# Mutations at the interface of a minibinder with a TIGR04255 family protein

The target was a TIGR04255 family protein from Burkholderiaceae.

Target sequence: MKLPKRLTSEPVLEAIFEIRFRARTPVASILPGVLFTKLKAERVEQLPAANLPELSRQADPIFRVLAVQKVHWDTFFILIGDESLAIGCKLPYPGWTKFGAAIGDVLTAVADTNLIEAVSRYSIKYINLLETDNSADALSKLNLEIKVGDGSQENINFQLRVELAHNKFISVVHAIASANAQLADTSISKSGTIIDIDTIFNCESEIPFGEFLAQSSDLAKEIHEANKTLFFQCLKSKTIESLGAEYE

Starting binder sequence: MKKEDYNKVGVIADGVPDEIIEKALEAASKKGEVLIALDAPYEEAANSDVNYAPKDEPLPEYAAFILVRDKNGKLKVHLFLLTPEGAKEVKR

All structures and binding effects below were computed, not measured, and remain predictions however plausible they seem.

## The binder's third strand and neighbouring positions

In the first trial, mutating the binder's aspartate 56 to phenylalanine was predicted to make it bind much less strongly. This loop residue had only grazed target Asn157, and the variant had no reliable bound pose. So slight a contact did not explain the loss.

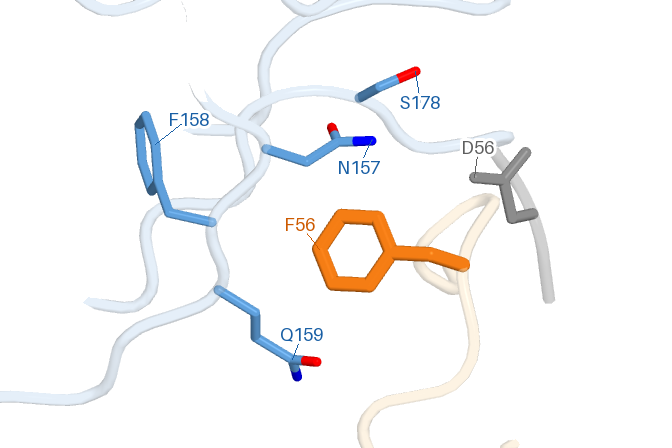
Aspartate 56 to phenylalanine near target Asn157, Phe158 and Gln159, with the old side chain gray, the new one orange and target residues blue. The close-ups each come from a single predicted structure, whose polar contacts are dashed; the description keeps to bonds found in a majority of the models.

Tyrosine 52 to valine, glutamate 57 to leucine and phenylalanine 65 to valine together amounted to a large downgrade in predicted binding. In the parent (the best design so far), Tyr52 on the third strand lay against target Ile127, Ile176, Ala181 and Ile194 and hydrogen-bonded to Asp196. Phe65 covered target Ile62, Phe63 and Leu66, while Glu57 brushed Gln159. No dependable complex emerged, and this trial could not separate the mutations.

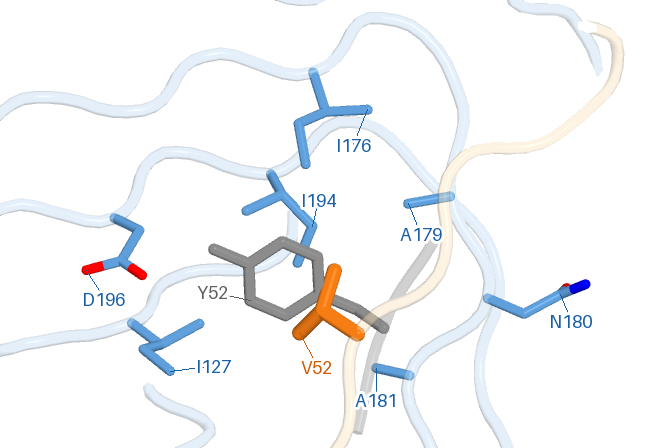
Tyrosine 52 to valine, with target Ile127, Ile176, Ala181, Ile194 and Asp196.

The variant combining asparagine 47 to tyrosine, tyrosine 52 to phenylalanine and valine 77 to tryptophan bound more weakly in the model. Phe52 kept the hydrophobic contacts but lacked the hydroxyl that bonded to target Asp196, one possible cause. Residue 47 shifted from target Leu79 to Leu66, Trp77 kept its neighbours but lost a backbone hydrogen bond to Asp60, and binder Asp49 lost one to Glu14.

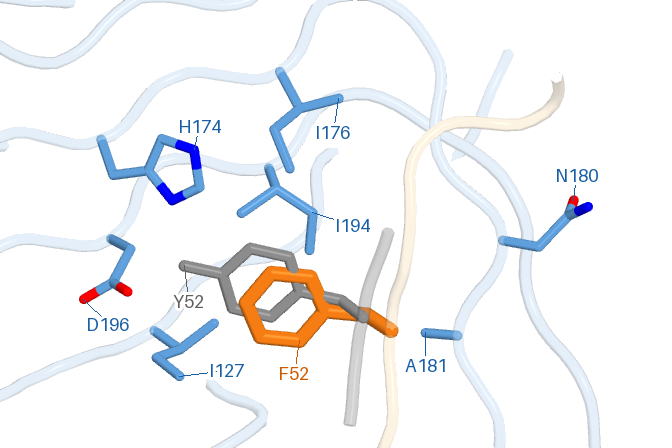
Tyrosine 52 to phenylalanine, with target Ile127, Ile176, Ile194 and Asp196.

## The target's helical patch and the region around Glu14

The computed effect of leucine 67 to tyrosine, on the binder's fourth strand, was to weaken binding. Leucine had rested on target Ala59, whereas tyrosine met Ser56, and binder Phe65 lost contact with Ile62. The larger ring may have fitted poorly against this helical surface.

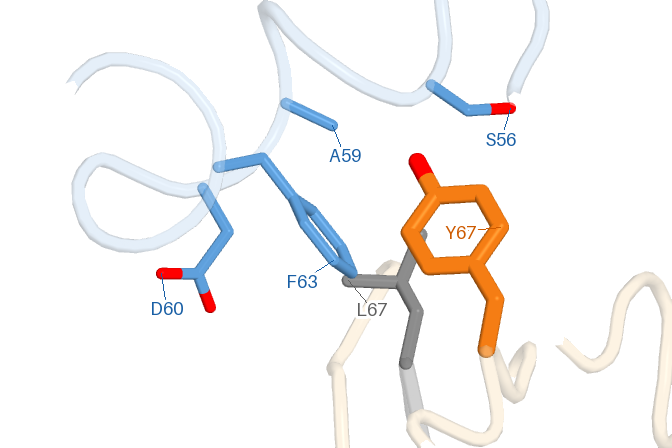
Leucine 67 to tyrosine, with target Ser56, Ala59 and Phe63.

Glutamate 44 to glutamine, in the binder's third helix, probably made no real difference to predicted affinity. The amide replaced a like-charge approach to target Glu45 with a hydrogen bond and kept the packing on Leu47 and Pro48. This apparently better chemistry brought no evident benefit, and the mutation was not kept.

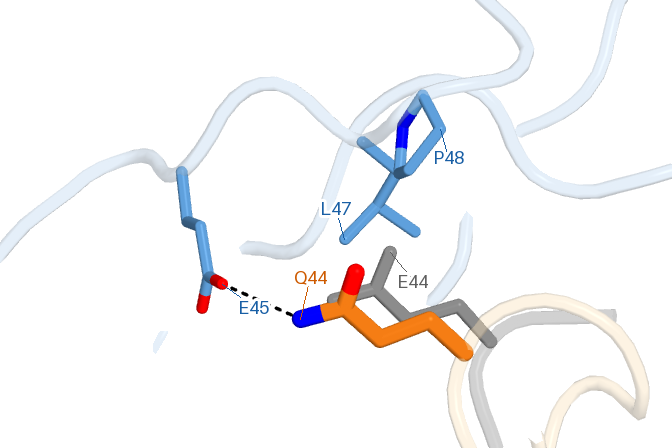
Glutamate 44 to glutamine, with target Glu45, Leu47 and Pro48.

With valine 50 mutated to glutamate, the complex was expected to form less readily. Valine, on the third strand, had packed against target Leu13 and Glu14, but glutamate found no stable partner. Binder Asp49 also lost its backbone pairing with target Ala184. A carboxylate probably suited neither the hydrophobic nor the acidic neighbour.

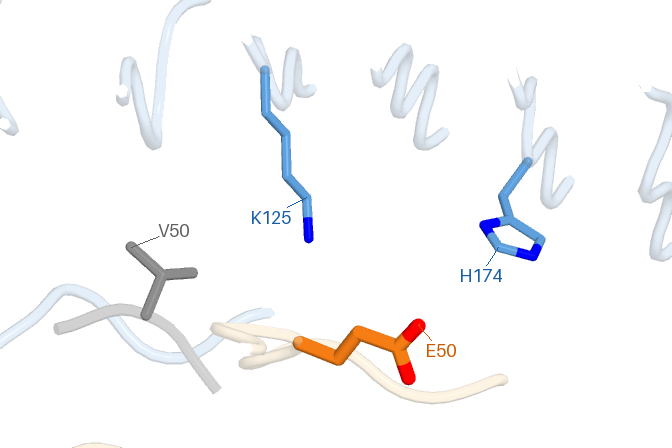
Valine 50 to glutamate near target Lys125 and His174, with the old binder superposed on the new pose.

## The third and fourth strands and their surroundings

Mutating proline 54 to arginine, phenylalanine 65 to proline and leucine 67 to glutamine was predicted to make the binder hold much less strongly. Pro54 had contacted target Gln159 and Ile176, while Phe65 and Leu67 met the helical patch. The variant had no credible pose. Proline lacks a backbone NH and might have disrupted the fourth strand, but its effect was not isolated.

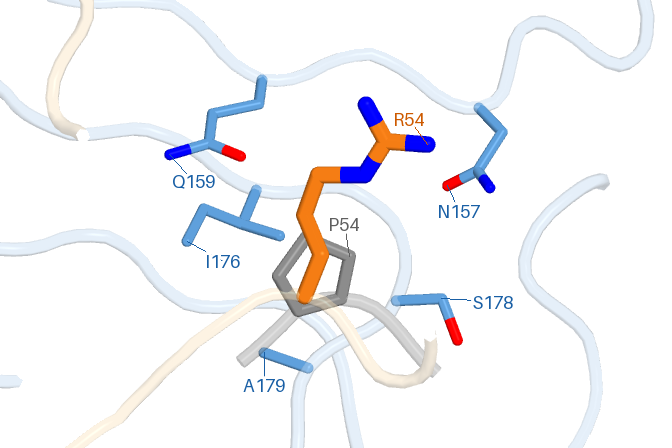
Proline 54 to arginine, with target Asn157, Gln159 and Ile176.

Tyrosine 52 to aspartate, proline 54 to lysine and leucine 59 to phenylalanine made a severe downgrade in modelled binding, with no trustworthy pose. Loop residue Leu59 had only skimmed target Asn180 and Gln182. The other mutations put charges where the parent contacted target isoleucines, and Asp52 might also have repelled target Asp196.

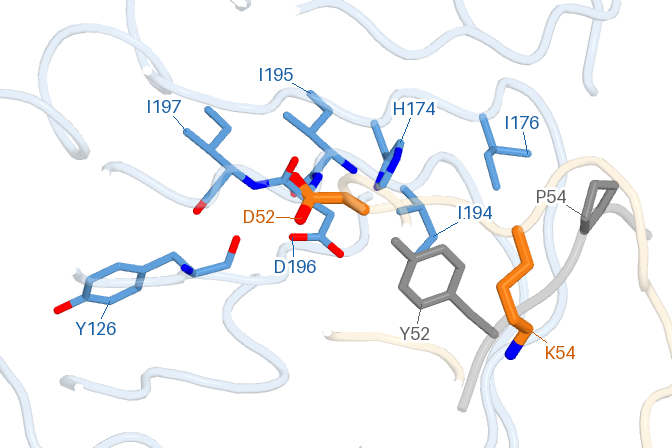
Tyrosine 52 to aspartate and proline 54 to lysine, superposed on the parent's pose near target Ile176, Ile194 and Asp196.

Taken alone, the glutamate 57 to leucine variant bound far more weakly in the prediction and could not be placed reliably. The loop glutamate's marginal contact with target Gln159 did not account for this. The mutation could nevertheless have been enough to cause the loss in the second trial.

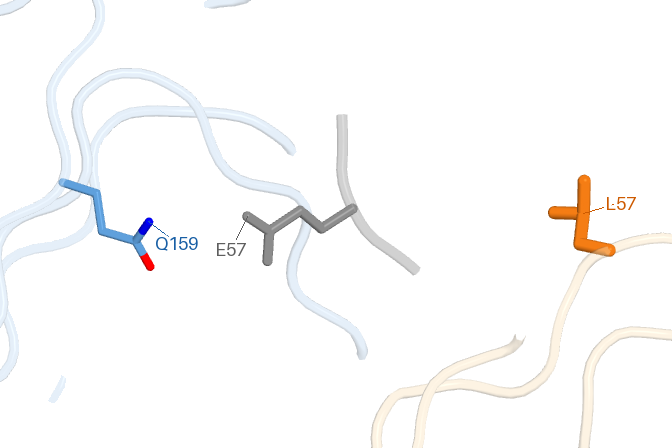
Glutamate 57 to leucine, superposed on the parent's pose near target Gln159.

The joint effect of aspartate 14 to glutamate, alanine 46 to glutamate and phenylalanine 65 to asparagine was to strengthen predicted binding. Binder Glu14, in a loop, now grazed target Asn51, and helical Glu46 gave up alanine's faint contact with Lys125. Asn65 retained only target Leu66, while binder Leu67 gained Phe63. The ring at position 65 was thus dispensable here, although no single mutation could be credited. This variant became the parent.

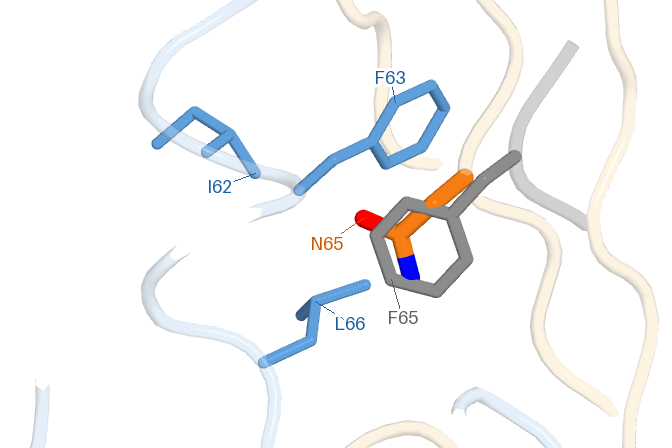
Phenylalanine 65 to asparagine, with target Ile62, Phe63 and Leu66.

## The paired strand edge and its flanks

Asparagine 51 to aspartate, lysine 55 to histidine and leucine 75 to isoleucine probably brought a large loss in predicted affinity. Asn51 and Lys55 had paired backbone to backbone with target Gln182 and Ser178, while Leu75, on the fifth strand, lightly touched Ala59 and Asp60. The variant lacked a reliable pose, and the responsible mutation was unclear.

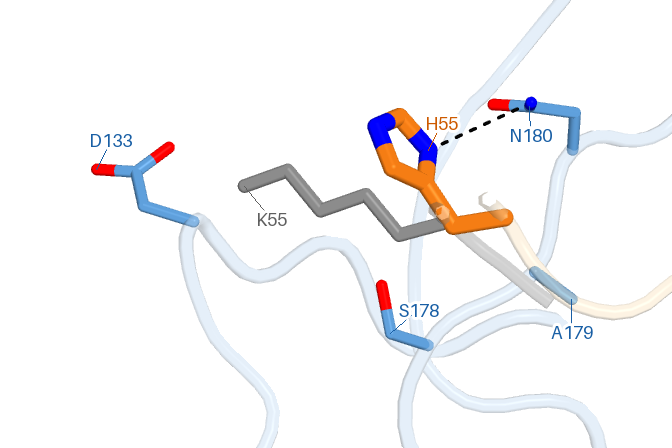
Lysine 55 to histidine, with target Asp133, Ser178 and Asn180.

After glutamate 44 to serine, tyrosine 52 to isoleucine and lysine 76 to arginine, the modelled complex formed less readily. Ser44 stayed on target Pro48 without the repulsion from Glu45, and Arg76 lost lysine's slight contact with Asp60. Ile52 kept target Ile127, Ala181 and Ile194 but reached neither Ile176 nor Asp196, which plausibly contributed to the decline.

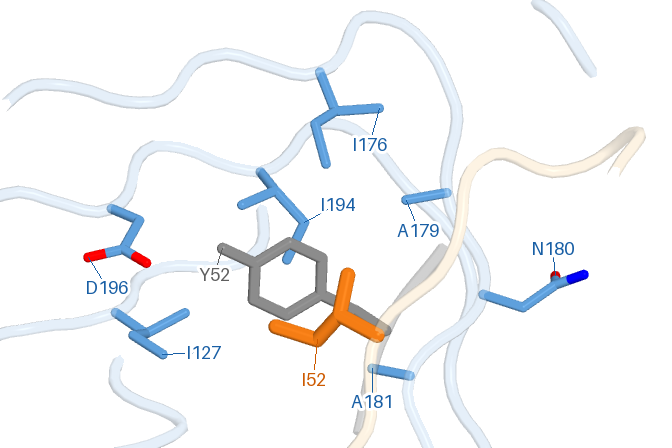
Tyrosine 52 to isoleucine, with target Ile127, Ile176, Ile194 and Asp196.

With only tyrosine 52 mutated to valine, the binder was predicted to bind much less strongly. Valine still touched target Ala181 and Ile194 but lost Ile127, Ile176 and the hydrogen bond to Asp196. This isolated the importance of Tyr52 and suggested that the site needed both a long hydrophobic body and a polar tip.

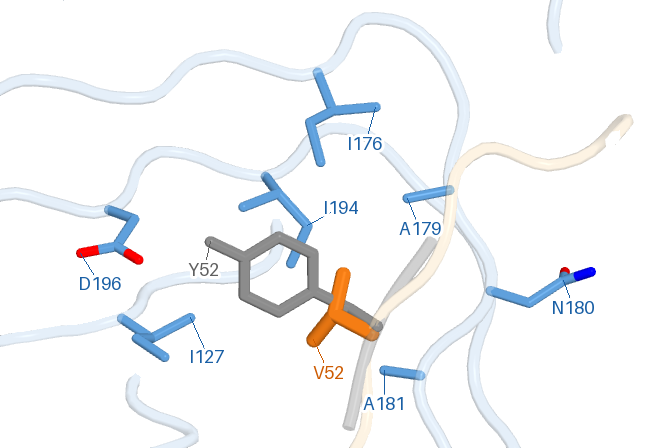
Tyrosine 52 to valine, with target Ile127, Ile176, Ala181, Ile194 and Asp196.

Glutamate 14 to aspartate, tyrosine 52 to methionine and alanine 53 to tyrosine together were a downgrade to computed binding. Met52 reached target Asp196 without hydrogen-bonding to it and lost Ile176, consistent with a preference for tyrosine. Tyr53 preserved the backbone bond to target Asn180 and added packing there, while Asp14 lost the light contact with Asn51.

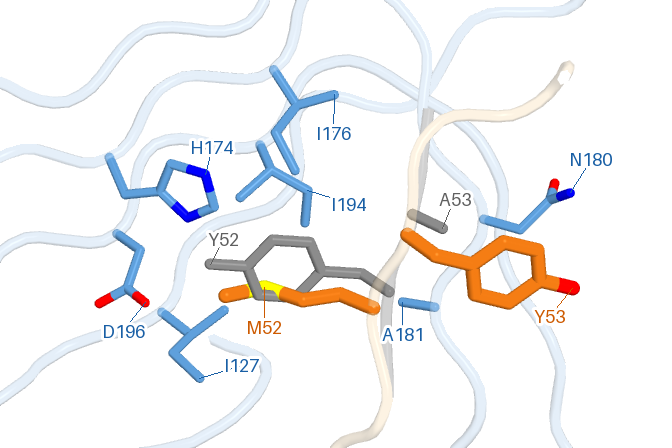
Tyrosine 52 to methionine and alanine 53 to tyrosine, with target Ile176, Asn180 and Asp196.

The lysine 55 to valine variant was predicted to bind far more weakly and had no dependable pose. Lys55, just beyond the third strand, had both paired with and packed against target Ser178. Since the variant containing histidine here also fared badly, the site may have favored a long, flexible, positively charged side chain.

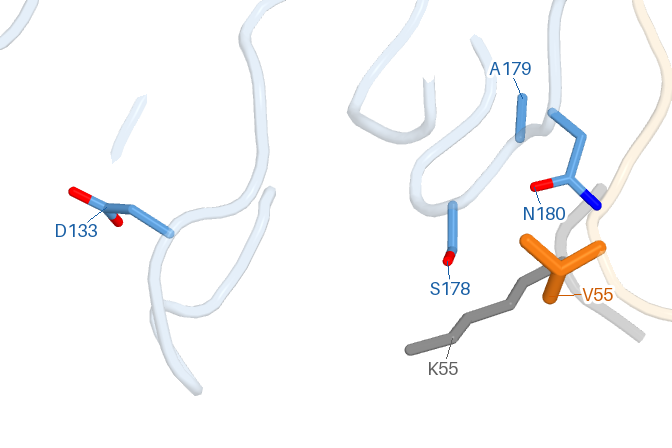
Lysine 55 to valine, with target Asp133, Ser178 and Ala179.

The combined effect of aspartate 49 to tyrosine, alanine 53 to glycine and leucine 67 to lysine was to weaken predicted binding greatly, leaving no credible pose. Loop residue Asp49 had formed a salt bridge with target Lys70 and used its backbone to bond with Glu14 and Ala184. Tyrosine could not form that bridge, glycine might have loosened the strand beside target Asn180, and lysine brought charge to Leu67's contact with Phe63. Their shares were unresolved.

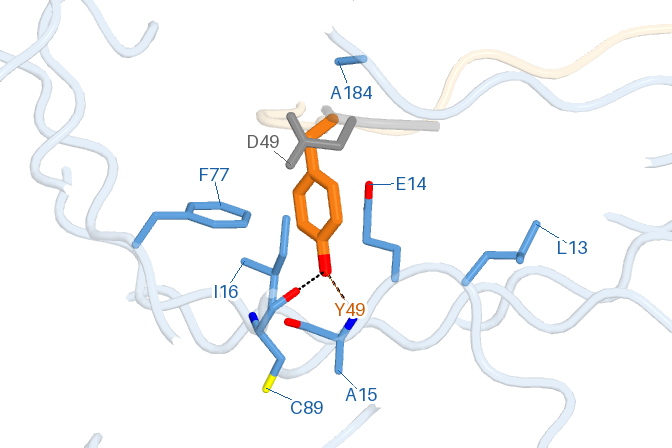
Aspartate 49 to tyrosine, with target Leu13, Glu14, Phe77 and Ala184.

## Around the target's helical patch

Arginine 92 to valine, at the binder's C terminus, probably caused a large loss in predicted affinity. Arginine had lain against target Ile62, with its backbone hydrogen-bonded to Arg161. Valine may have been too short to preserve this arrangement, but the lack of a reliable pose left that uncertain.

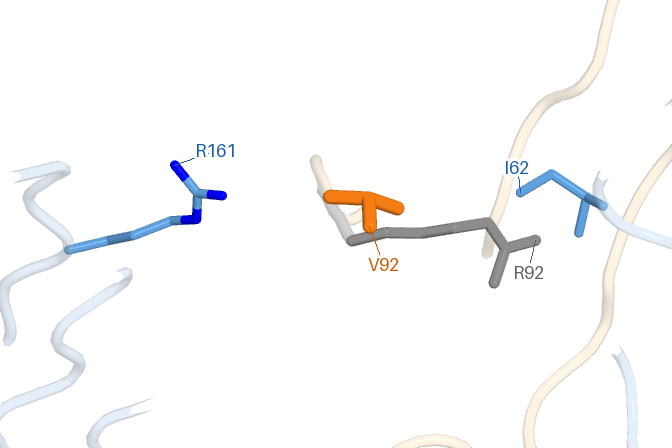
Arginine 92 to valine, superposed on the parent's pose near target Ile62 and Arg161.

With isoleucine 36 mutated to glutamine, the complex was expected to form more readily. This second-strand residue kept its contacts with target Ser56 and Phe63, added Leu52 and Pro53, and hydrogen-bonded to Ser56. Binder Leu67 also regained target Ala59. The longer, amide-tipped side chain apparently suited a hydrophobic surface bearing a hydroxyl, and the mutation was kept.

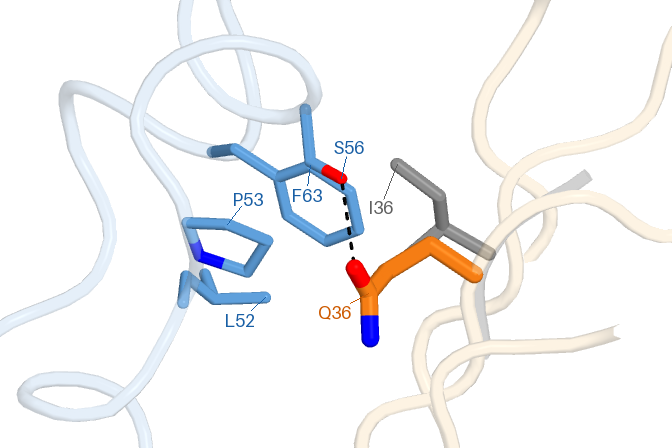
Isoleucine 36 to glutamine, with target Leu52, Pro53, Ser56 and Phe63.

## The complete interface

The best design carried aspartate 14 to glutamate, isoleucine 36 to glutamine, alanine 46 to glutamate and phenylalanine 65 to asparagine. It was predicted to bind far more strongly than the starting binder, with a confidently modelled interface.

Final binder sequence: MKKEDYNKVGVIAEGVPDEIIEKALEAASKKGEVLQALDAPYEEAENSDVNYAPKDEPLPEYAANILVRDKNGKLKVHLFLLTPEGAKEVKR

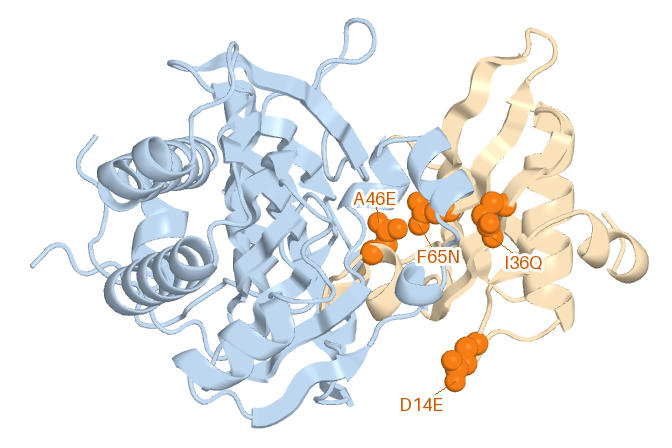
The final complex, with the target pale blue, the binder pale orange and side chains that differ from the start as orange spheres.

The predictions favored a binder that paired its backbone at positions 49, 51, 53 and 55 with target Ala184, Gln182, Asn180 and Ser178. Along this edge, Tyr52 supplied a ring for the target's isoleucines and a hydroxyl for Asp196 and, in the final model, His174. Hydrophobic Val50 met target Leu13, and acidic Asp49 met Lys70.

On the target's helical patch, the predictions favored glutamine at binder position 36 to combine packing with a bond to Ser56, leucine at 67 against Ala59 and Phe63, and arginine at 92 against Ile62. Binder Leu38 and Val77 added hydrophobic packing, while position 44 tolerated glutamine and position 65 needed no ring.

The predictions disfavored replacing Tyr52, placing an acid at 50 or tyrosine at 67, and putting valine at 55 or 92. The hydrophobic substitutions at loop positions 56 and 57 were also strongly disfavored, even though the original residues hardly contacted the target.